The target was a DUF7768 domain-containing protein from Alphaproteobacteria, possibly a single domain of it. The site was a strand with its neighboring loops and helical surface, and the binder was a nanobody.

Target sequence: MLVIIESPYKGKVKQNLAYAKKCMFDSLMRGESPFASHLLYTQVLDDAIKKQRTMGMERAFNWYKHADLMAVYIDKGISDGMKRGIEVAEKLGIEMVYRTLNGNSNRR

Starting nanobody: QVQLQESGGGLVQAGGSLRLSCAASGSTFGIDAMGWYRQAPGKQREFVAISIGEKIILAGSVKGRFTISRDNAKNTVYLQMNSLEPEDTAVYYCNVQIGSKRYWGQGTQVTVSA

The predicted pose of the binder on its target:
């Protein structure tokens, strides 16, 4: 199952990248094949440059049509960047679920 | 497999309140999240609220007016709707998540008259 990982990036970038890595790990432990563009394109593009940030987001959205699921990790809420990804997934008809890293620990 | 039973919809005057309930039964093992969406005539279904773990997310248009809560022992989610406006008129759908899938109720009509 190909899964788009939706989590925050802009703002507290160091903390958000650490969080995104945990979300990626959670997805891998579920047996999924996760993709997180904010762990990939930010290694080669400068997110502080608006044109490069826009480029990275647009190129990431081109992968969305090939995904089976978007997993939205909400421990830190839903940022504006996350809202853009959610809107794209909805427009493409991609199934979507919400998750927390400590989600449902006593309900498993 | 999982069955969702919605209740609490109806006709109410603007400024009024309604409480929606949705009970999940059947194959309820592994429910991660429970929430509410709504669809007005001629519009796309929109997010209203979700409860997952200890987290609650509400749509901006209903924040401060609506409250979501759960009774995990009963696998039941509630939507308390206060200060209702005519723009809140819609079919309200219960939603549960199990694993990588979402399951939907039949919907309950909420009509807010001026």
């Amino acid at each position: 199952m190909l899964v788009i990982i939706e989590s925050p990036y802009k703002g507290k970038v160091k903390q958000n990248l650490a969080y995104a890595k945990k979300c990626m790990f959670d997805s891998l432990m579920r047996g999924e094949s996760p993709f997180a563009s904010h762990l990939l394109y930010t290694q080669v593009l400068d997110d502080a440059i608006k044109k490069q940030r826009t480029m990275g987001m647009e190129r990431a959205f081109n992968w969305y049509k090939h995904a089976d699921l978007m997993a939205v990790y909400i421990d830190k809420g839903i940022s504006d960047g996350m809202k853009r990804g959610i809107e794209v997934a909805e427009k493409l008809g991609i199934e979507m679920v919400y998750r927390t890293l400590n989600g449902n620990s006593n309900r498993r | 497999q999982v069955q969702l039973q919605e209740s609490g919809g109806g006709l109410v005057q603007a400024g009024g309140s309604l409480r929606l309930s949705c009970a999940a039964s059947g194959s309820t093992f592994g429910i991660d999240a429970m929430g509410w969406y709504r669809q007005a005539p001629g519009k796309q279904r929109e997010f209203v609220a979700i409860s997952i773990g200890e987290k609650i997310i509400l749509a901006g248009s209903v924040k401060g007016r609506f409250t979501i809560s759960r009774d995990n022992a009963k696998n039941t989610v509630y939507l308390q709707m206060n200060s209702l406006e005519p723009e809140d008129t819609a079919v309200y759908y219960c939603n549960v998540q199990i694993g990588s899938k979402r399951y939907w109720g039949q919907g309950t009509q909420v009509t807010v008259s001026a």

Numbering is sequential along each chain and follows no antibody scheme. Every structure and binding verdict here was a computed prediction, not a measurement.

At the start, CDR2's Ile50 rested on target Tyr98, Ile52 lay against target Ile74, Tyr98, Arg99 and Thr100, and Lys55 met target Asp75 and Thr100. From CDR3, Gln97 and Arg102 hydrogen-bonded to the target strand's backbone, while Ser100 reached target Met1 and Glu32. Each candidate was built on, and compared with, the best design so far, the incumbent.

The first candidate carried K55N in CDR2 and S100W in CDR3. The predicted verdict was an impaired binder. Lys55 had hydrogen-bonded to the backbone of target Asp75, and Ser100 to target Glu32. Asparagine's shorter reach and tryptophan's lack of a hydroxyl may have cost those bonds, but no reliable pose emerged to show it.

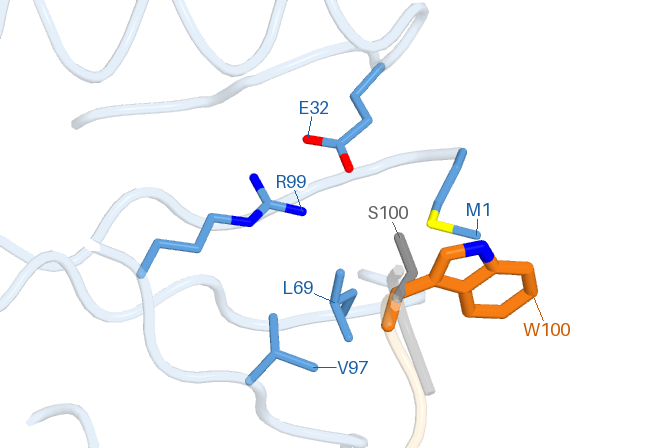
S100W near target Met1, Glu32 and Leu69, with the old side chain gray, the new one orange and target residues blue. Throughout, dashed lines are the polar contacts of just the one model drawn; the discussion ignores those that don't recur across predictions.

For I50V with G53Y, both in CDR2, the computed call was worse. Binder Ile50 had leaned on target Tyr98, whereas Gly53 had no steady partner. The new arrangement was uncertain: valine may have loosened the packing, or tyrosine may have strained a loop shaped by glycine.

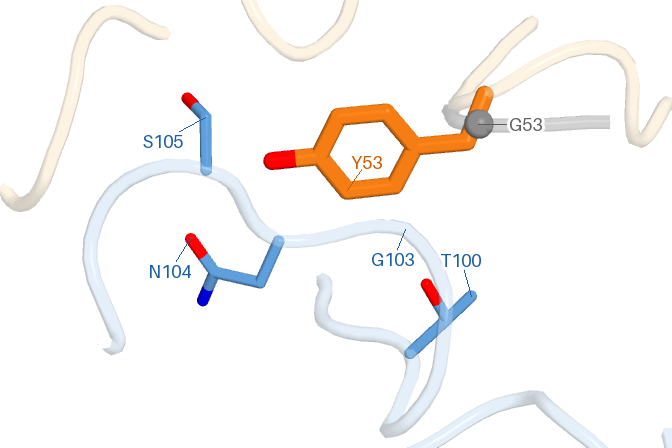
G53Y beside target Thr100, Gly103 and Asn104.

With I31L and D32S in CDR1, recognition of the target was expected to continue essentially unaltered. Binder Asp32 had only grazed target Asn104, and Ile31 had no lasting contact. Neither replacement engaged the target, suggesting that these positions contributed little. The starting design remained the incumbent.

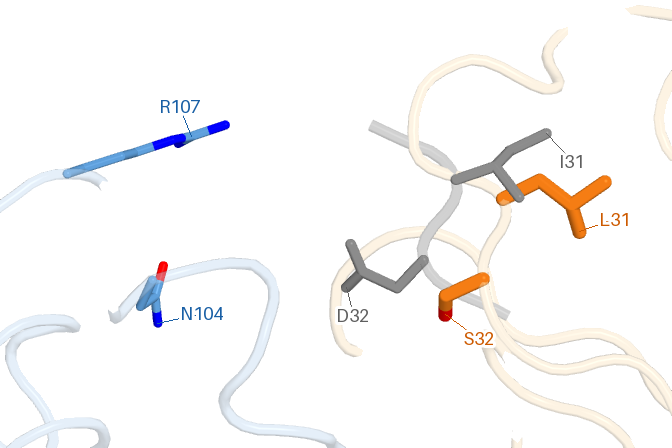
D32S and I31L with target Asn104 and Arg107.

The modelled binding outlook for I50N with S100R was likely negative. Asparagine put a polar amide where hydrocarbon had met target Tyr98. Arginine could in principle pair with target Glu32, as Ser100 had through a hydrogen bond, but no dependable pose supported that. A nearby opposite charge does not guarantee a salt bridge.

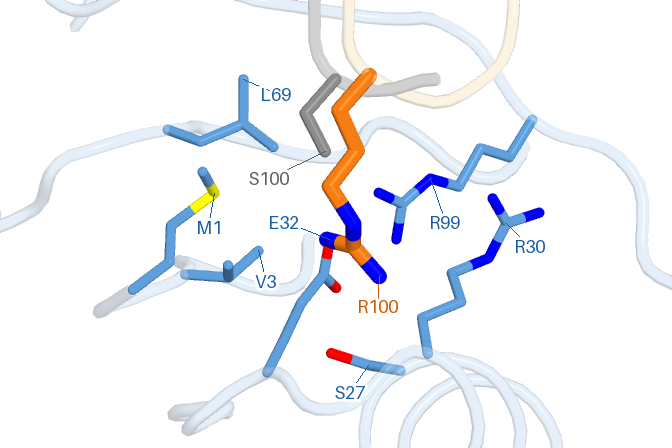
S100R laid onto the incumbent's pose, near target Met1, Arg30 and Glu32.

When A33K in CDR1 and S100T in CDR3 were assessed, the candidate was predicted to underperform the incumbent. Binder Ala33 had made no steady contact, and threonine retained a hydroxyl like the one that had bonded to target Glu32. The old contacts thus offered no clear explanation, and the new ones were unresolved.

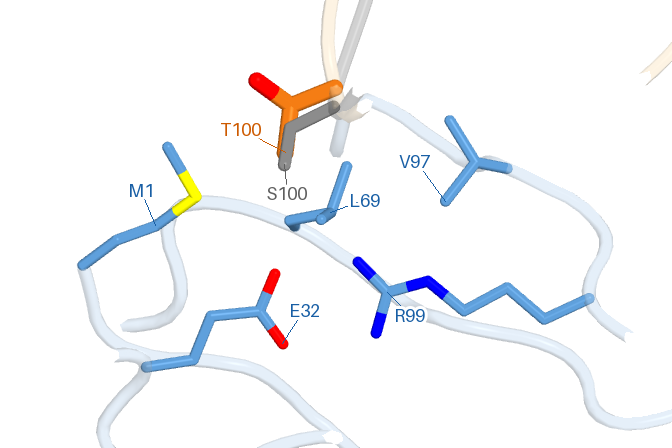
S100T superimposed on the incumbent's pose, near target Met1, Glu32 and Leu69.

After F29A in CDR1 and R102I in CDR3, predicted binding deteriorated. Binder Arg102 had formed a salt bridge with target Glu95 and a hydrogen bond to the Met96 backbone, and an isoleucine side chain can make neither. Phe29 had no stable target contact but may have supported its own loop. The candidate could not be placed reliably.

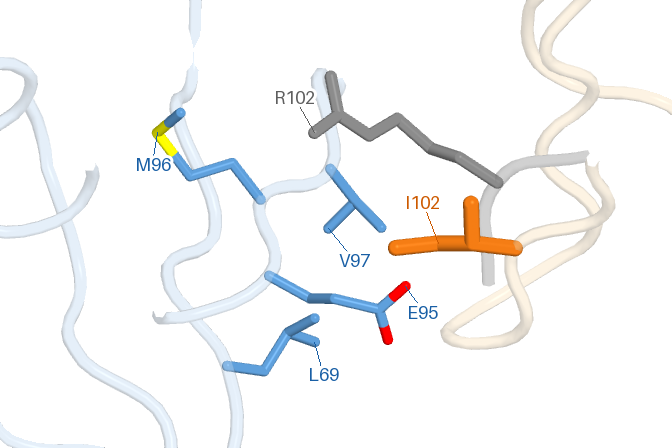
R102I facing target Glu95, Met96 and Val97.

Another candidate combined I52V in CDR2 with S100Y in CDR3. The predicted verdict was an improved binder. The smaller Val52 still touched target Ile74, Tyr98, Arg99 and Thr100. Tyr100 preserved the hydrogen bond to target Glu32 and the contact with Met1, and added packing against Glu32 and Leu69, plausibly because it offered both a hydroxyl and a broad ring. Binder Ile57 also gained contact with target Gly77 and Ile78. Neither substitution was tested alone, and both passed into the new incumbent.

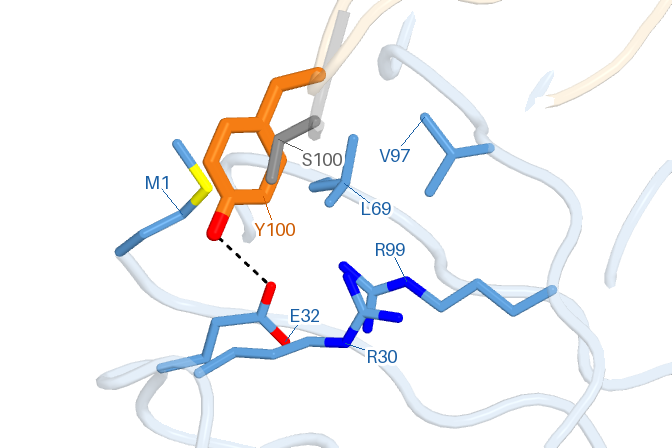
S100Y among target Met1, Glu32 and Leu69.

For I50D with V52D, the computed call was far worse. These CDR2 side chains had together covered target Tyr98 and Ile74. No trustworthy pose was found, but burying two neighboring carboxylates on that largely nonpolar patch would probably be costly, even with target Arg99 nearby.

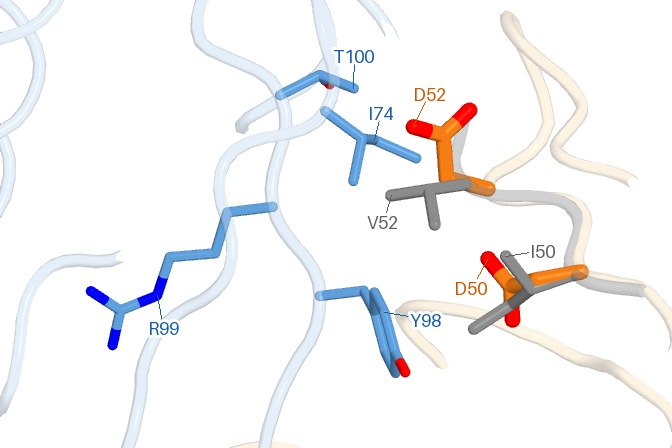
V52D and I50D laid onto the incumbent's pose, beside target Ile74, Tyr98 and Arg99.

With Q97F and Y100V in CDR3, recognition was expected to deteriorate sharply. Binder Gln97 had hydrogen-bonded to the backbone of target Tyr98, and Tyr100 to target Glu32. Neither new side chain could supply such a bond, a plausible cause, although the candidate's placement stayed uncertain.

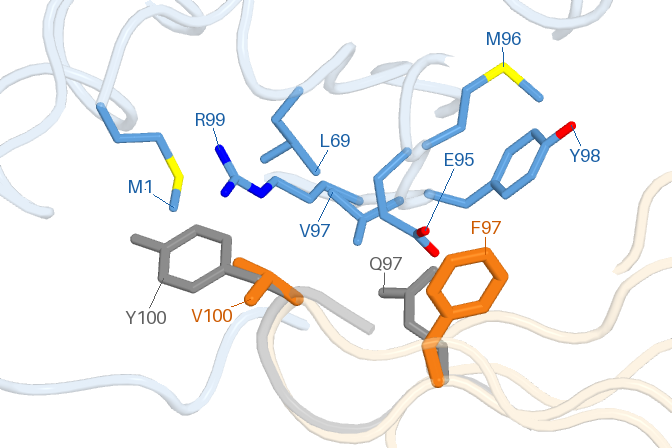
Y100V and Q97F overlaid on the incumbent's pose, near target Met1, Val97 and Tyr98.

The modelled outlook for I50H with Y100I was strongly negative. Histidine brought a polar ring to the position facing target Tyr98, while isoleucine lacked the hydroxyl that had reached target Glu32. Without a credible pose, either could have been responsible.

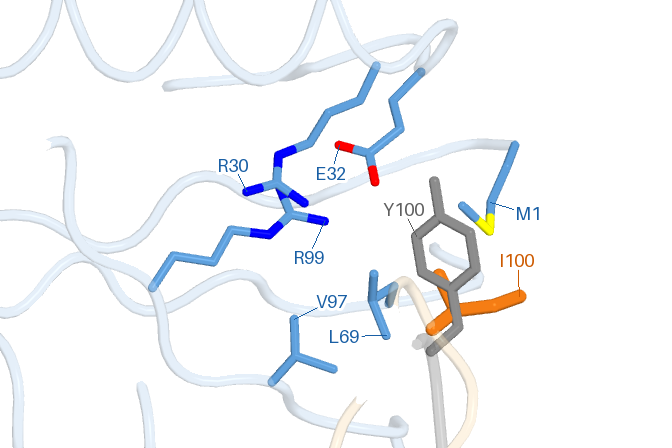
Y100I near target Met1, Glu32 and Leu69.

On assessment, G99M with Y100M in CDR3 was predicted to fall far short of the incumbent. Binder Gly99 had merely brushed target Val97, but its flexibility may have helped the loop turn. Methionine at 100 offered neither ring nor hydroxyl to target Met1, Glu32 and Leu69. The resulting contacts could not be established.

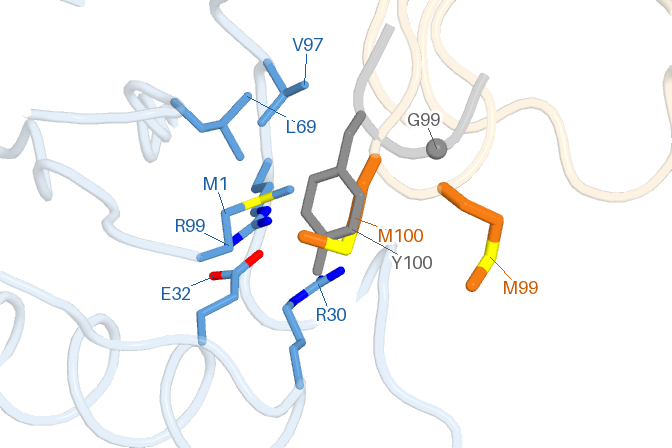
Y100M and G99M with target Met1, Glu32 and Val97.

After I50D and Y100V, computed binding deteriorated greatly. A charge replaced the nonpolar partner of target Tyr98, and a short hydrocarbon replaced the hydrogen-bonding partner of target Glu32. The model settled on no clear arrangement, perhaps because CDR2 and CDR3 were disturbed together.

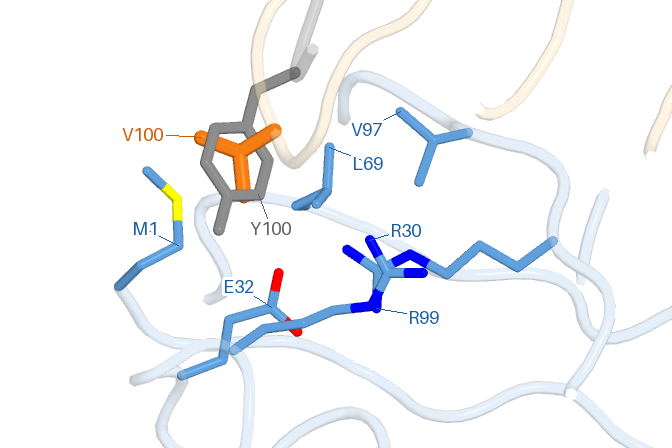
Y100V beside target Met1, Glu32 and Leu69.

The next candidate paired I50G with I57V in CDR2. The predicted verdict was an impaired binder. Glycine removed the side chain that had met target Tyr98, and valine trimmed the one lying on target Ile74, Gly77 and Ile78. Lost packing was a possible cause, though the pose was too uncertain to say where.

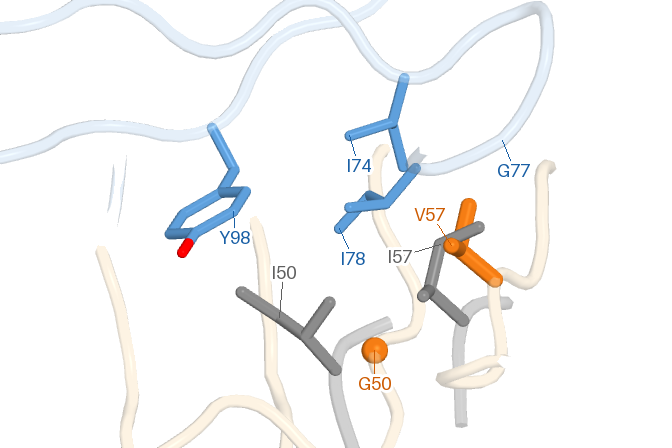
I57V and I50G with target Ile74, Gly77, Ile78 and Tyr98.

For I50S with V52F, the computed call was far worse. Serine offered target Tyr98 little nonpolar surface, and phenylalanine may have crowded the space by target Ile74 and Thr100 that had accommodated valine or isoleucine. No reliable structure was available to check this.

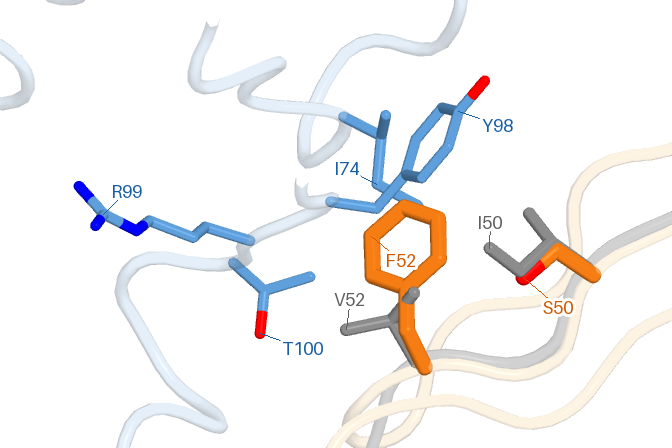
V52F and I50S laid onto the incumbent's pose, against target Ile74, Tyr98 and Thr100.

With K55V and Y100L, recognition was expected to decline steeply. In the incumbent, Lys55 lay against target Ile74 and Thr100, which valine might not reach. Leucine kept position 100 hydrophobic but could not hydrogen-bond to target Glu32. Both explanations remained tentative, as the binding geometry was unresolved.

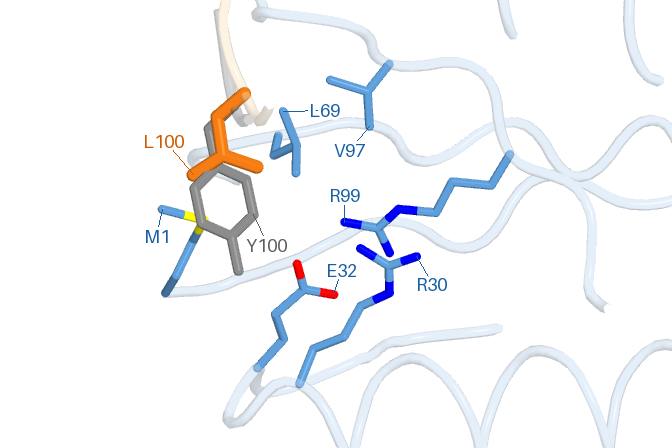
Y100L among target Met1, Glu32 and Leu69.

The modelled outlook for G53D with I57A, both in CDR2, was strongly positive. Where glycine had lacked a partner, Asp53 hydrogen-bonded to target Thr100 and touched Gly103. Ala57 kept isoleucine's contacts with target Ile74, Gly77 and Ile78. In the framework, Tyr37 gained packing and a hydrogen bond with target Glu90, and Glu46 a salt bridge with target Lys83, while binder Lys55 left target Ile74. The smaller side chain, the new polar anchor or both may have let the nanobody settle against the helix. This candidate became the incumbent.

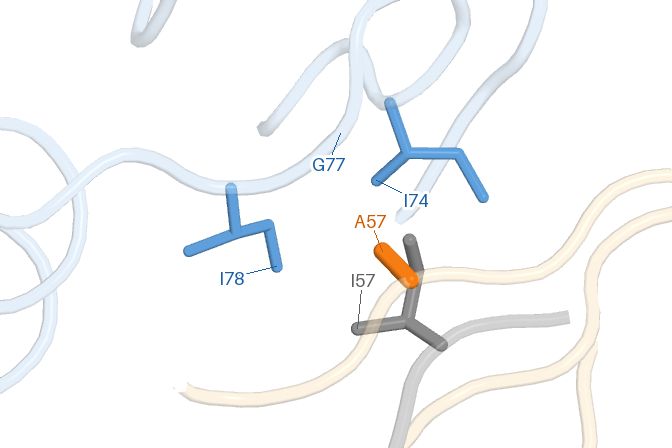
I57A against target Ile74, Gly77 and Ile78.

When Q97F and R102K in CDR3 were assessed, the candidate was predicted to underperform the incumbent by a wide margin. Binder Arg102 had bridged target Glu90 and Glu95 while bonding to the Met96 backbone. Lysine kept the charge but not arginine's branched array of hydrogen-bond donors, and phenylalanine could not replace glutamine's bond to the target Tyr98 backbone. Either loss may have mattered, and no convincing pose emerged.

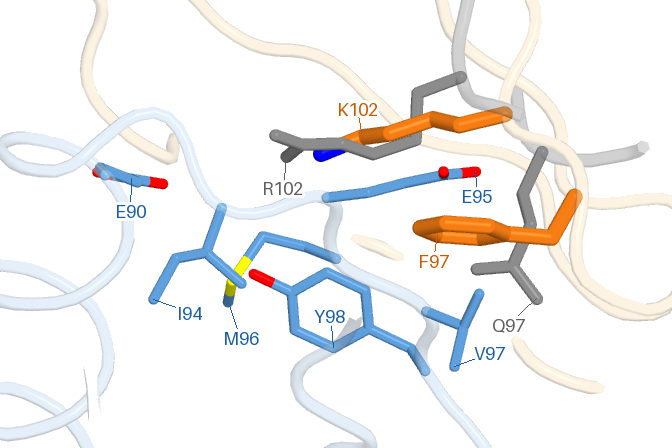
R102K and Q97F near target Glu90, Glu95, Met96 and Tyr98.

After D53H and A57M in CDR2, predicted binding deteriorated greatly. His53 still touched target Gly103 but lost the hydrogen bond to Thr100. Met57 contacted target Ile78 and Tyr98, giving up Ile74 and Gly77. Binder Lys55 regained target Ile74, but the links from framework Tyr37 and Glu46 to target Glu90 and Lys83 disappeared. Added bulk or the missing bond may have shifted the nanobody away from the helix.

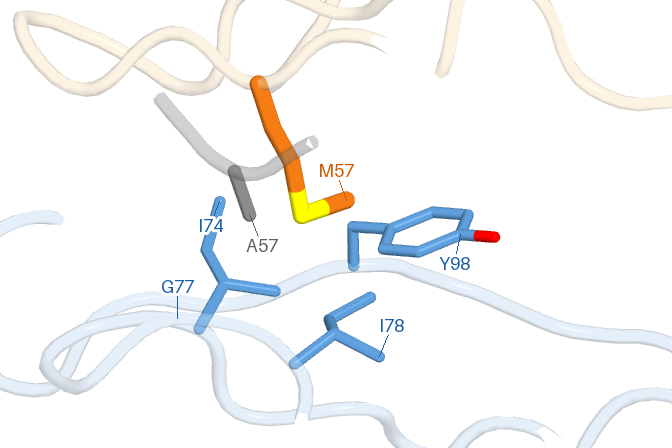
A57M with target Ile74, Gly77, Ile78 and Tyr98.

The best design overall carried I52V, G53D, I57A and S100Y. It was predicted to bind far better than the starting nanobody, with moderate confidence in its modelled interface.

Final nanobody: QVQLQESGGGLVQAGGSLRLSCAASGSTFGIDAMGWYRQAPGKQREFVAISVDEKIALAGSVKGRFTISRDNAKNTVYLQMNSLEPEDTAVYYCNVQIGYKRYWGQGTQVTVSA

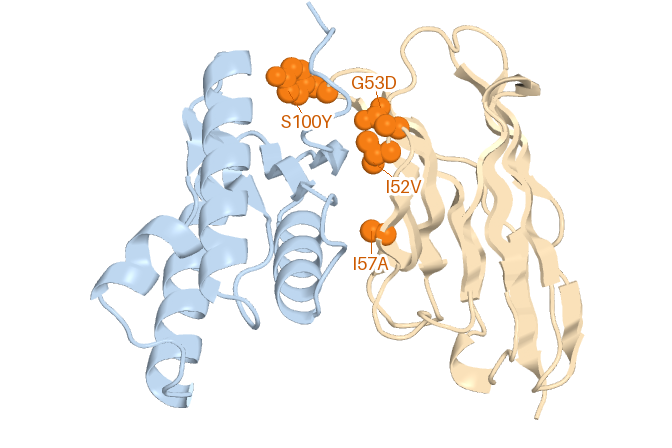
The whole final complex, with the target pale blue, the binder pale orange and side chains that differ from the start as orange spheres.

The predictions favored a binder that covered the target's Ile74 and Tyr98 patch with modest aliphatic side chains: isoleucine at 50, valine at 52 and, beside target Gly77 and Ile78, alanine at 57. Around that patch they favored well-placed polar groups, with Asp53 bonding to target Thr100, Gln97 to the target strand's backbone, Tyr100 to target Glu32, and Arg102 to target Glu90 and Glu95. Framework Tyr37, Arg45 and Glu46 extended the interface to target Glu90 and Lys83.

They disfavored candidates with smaller or polar residues at binder position 50, aspartate or phenylalanine at 52, histidine at 53 together with methionine at 57, nonpolar replacements for Tyr100, or the loss of Lys55, Gln97 or Arg102. Because substitutions always came in pairs, each preference for a single position remained an inference.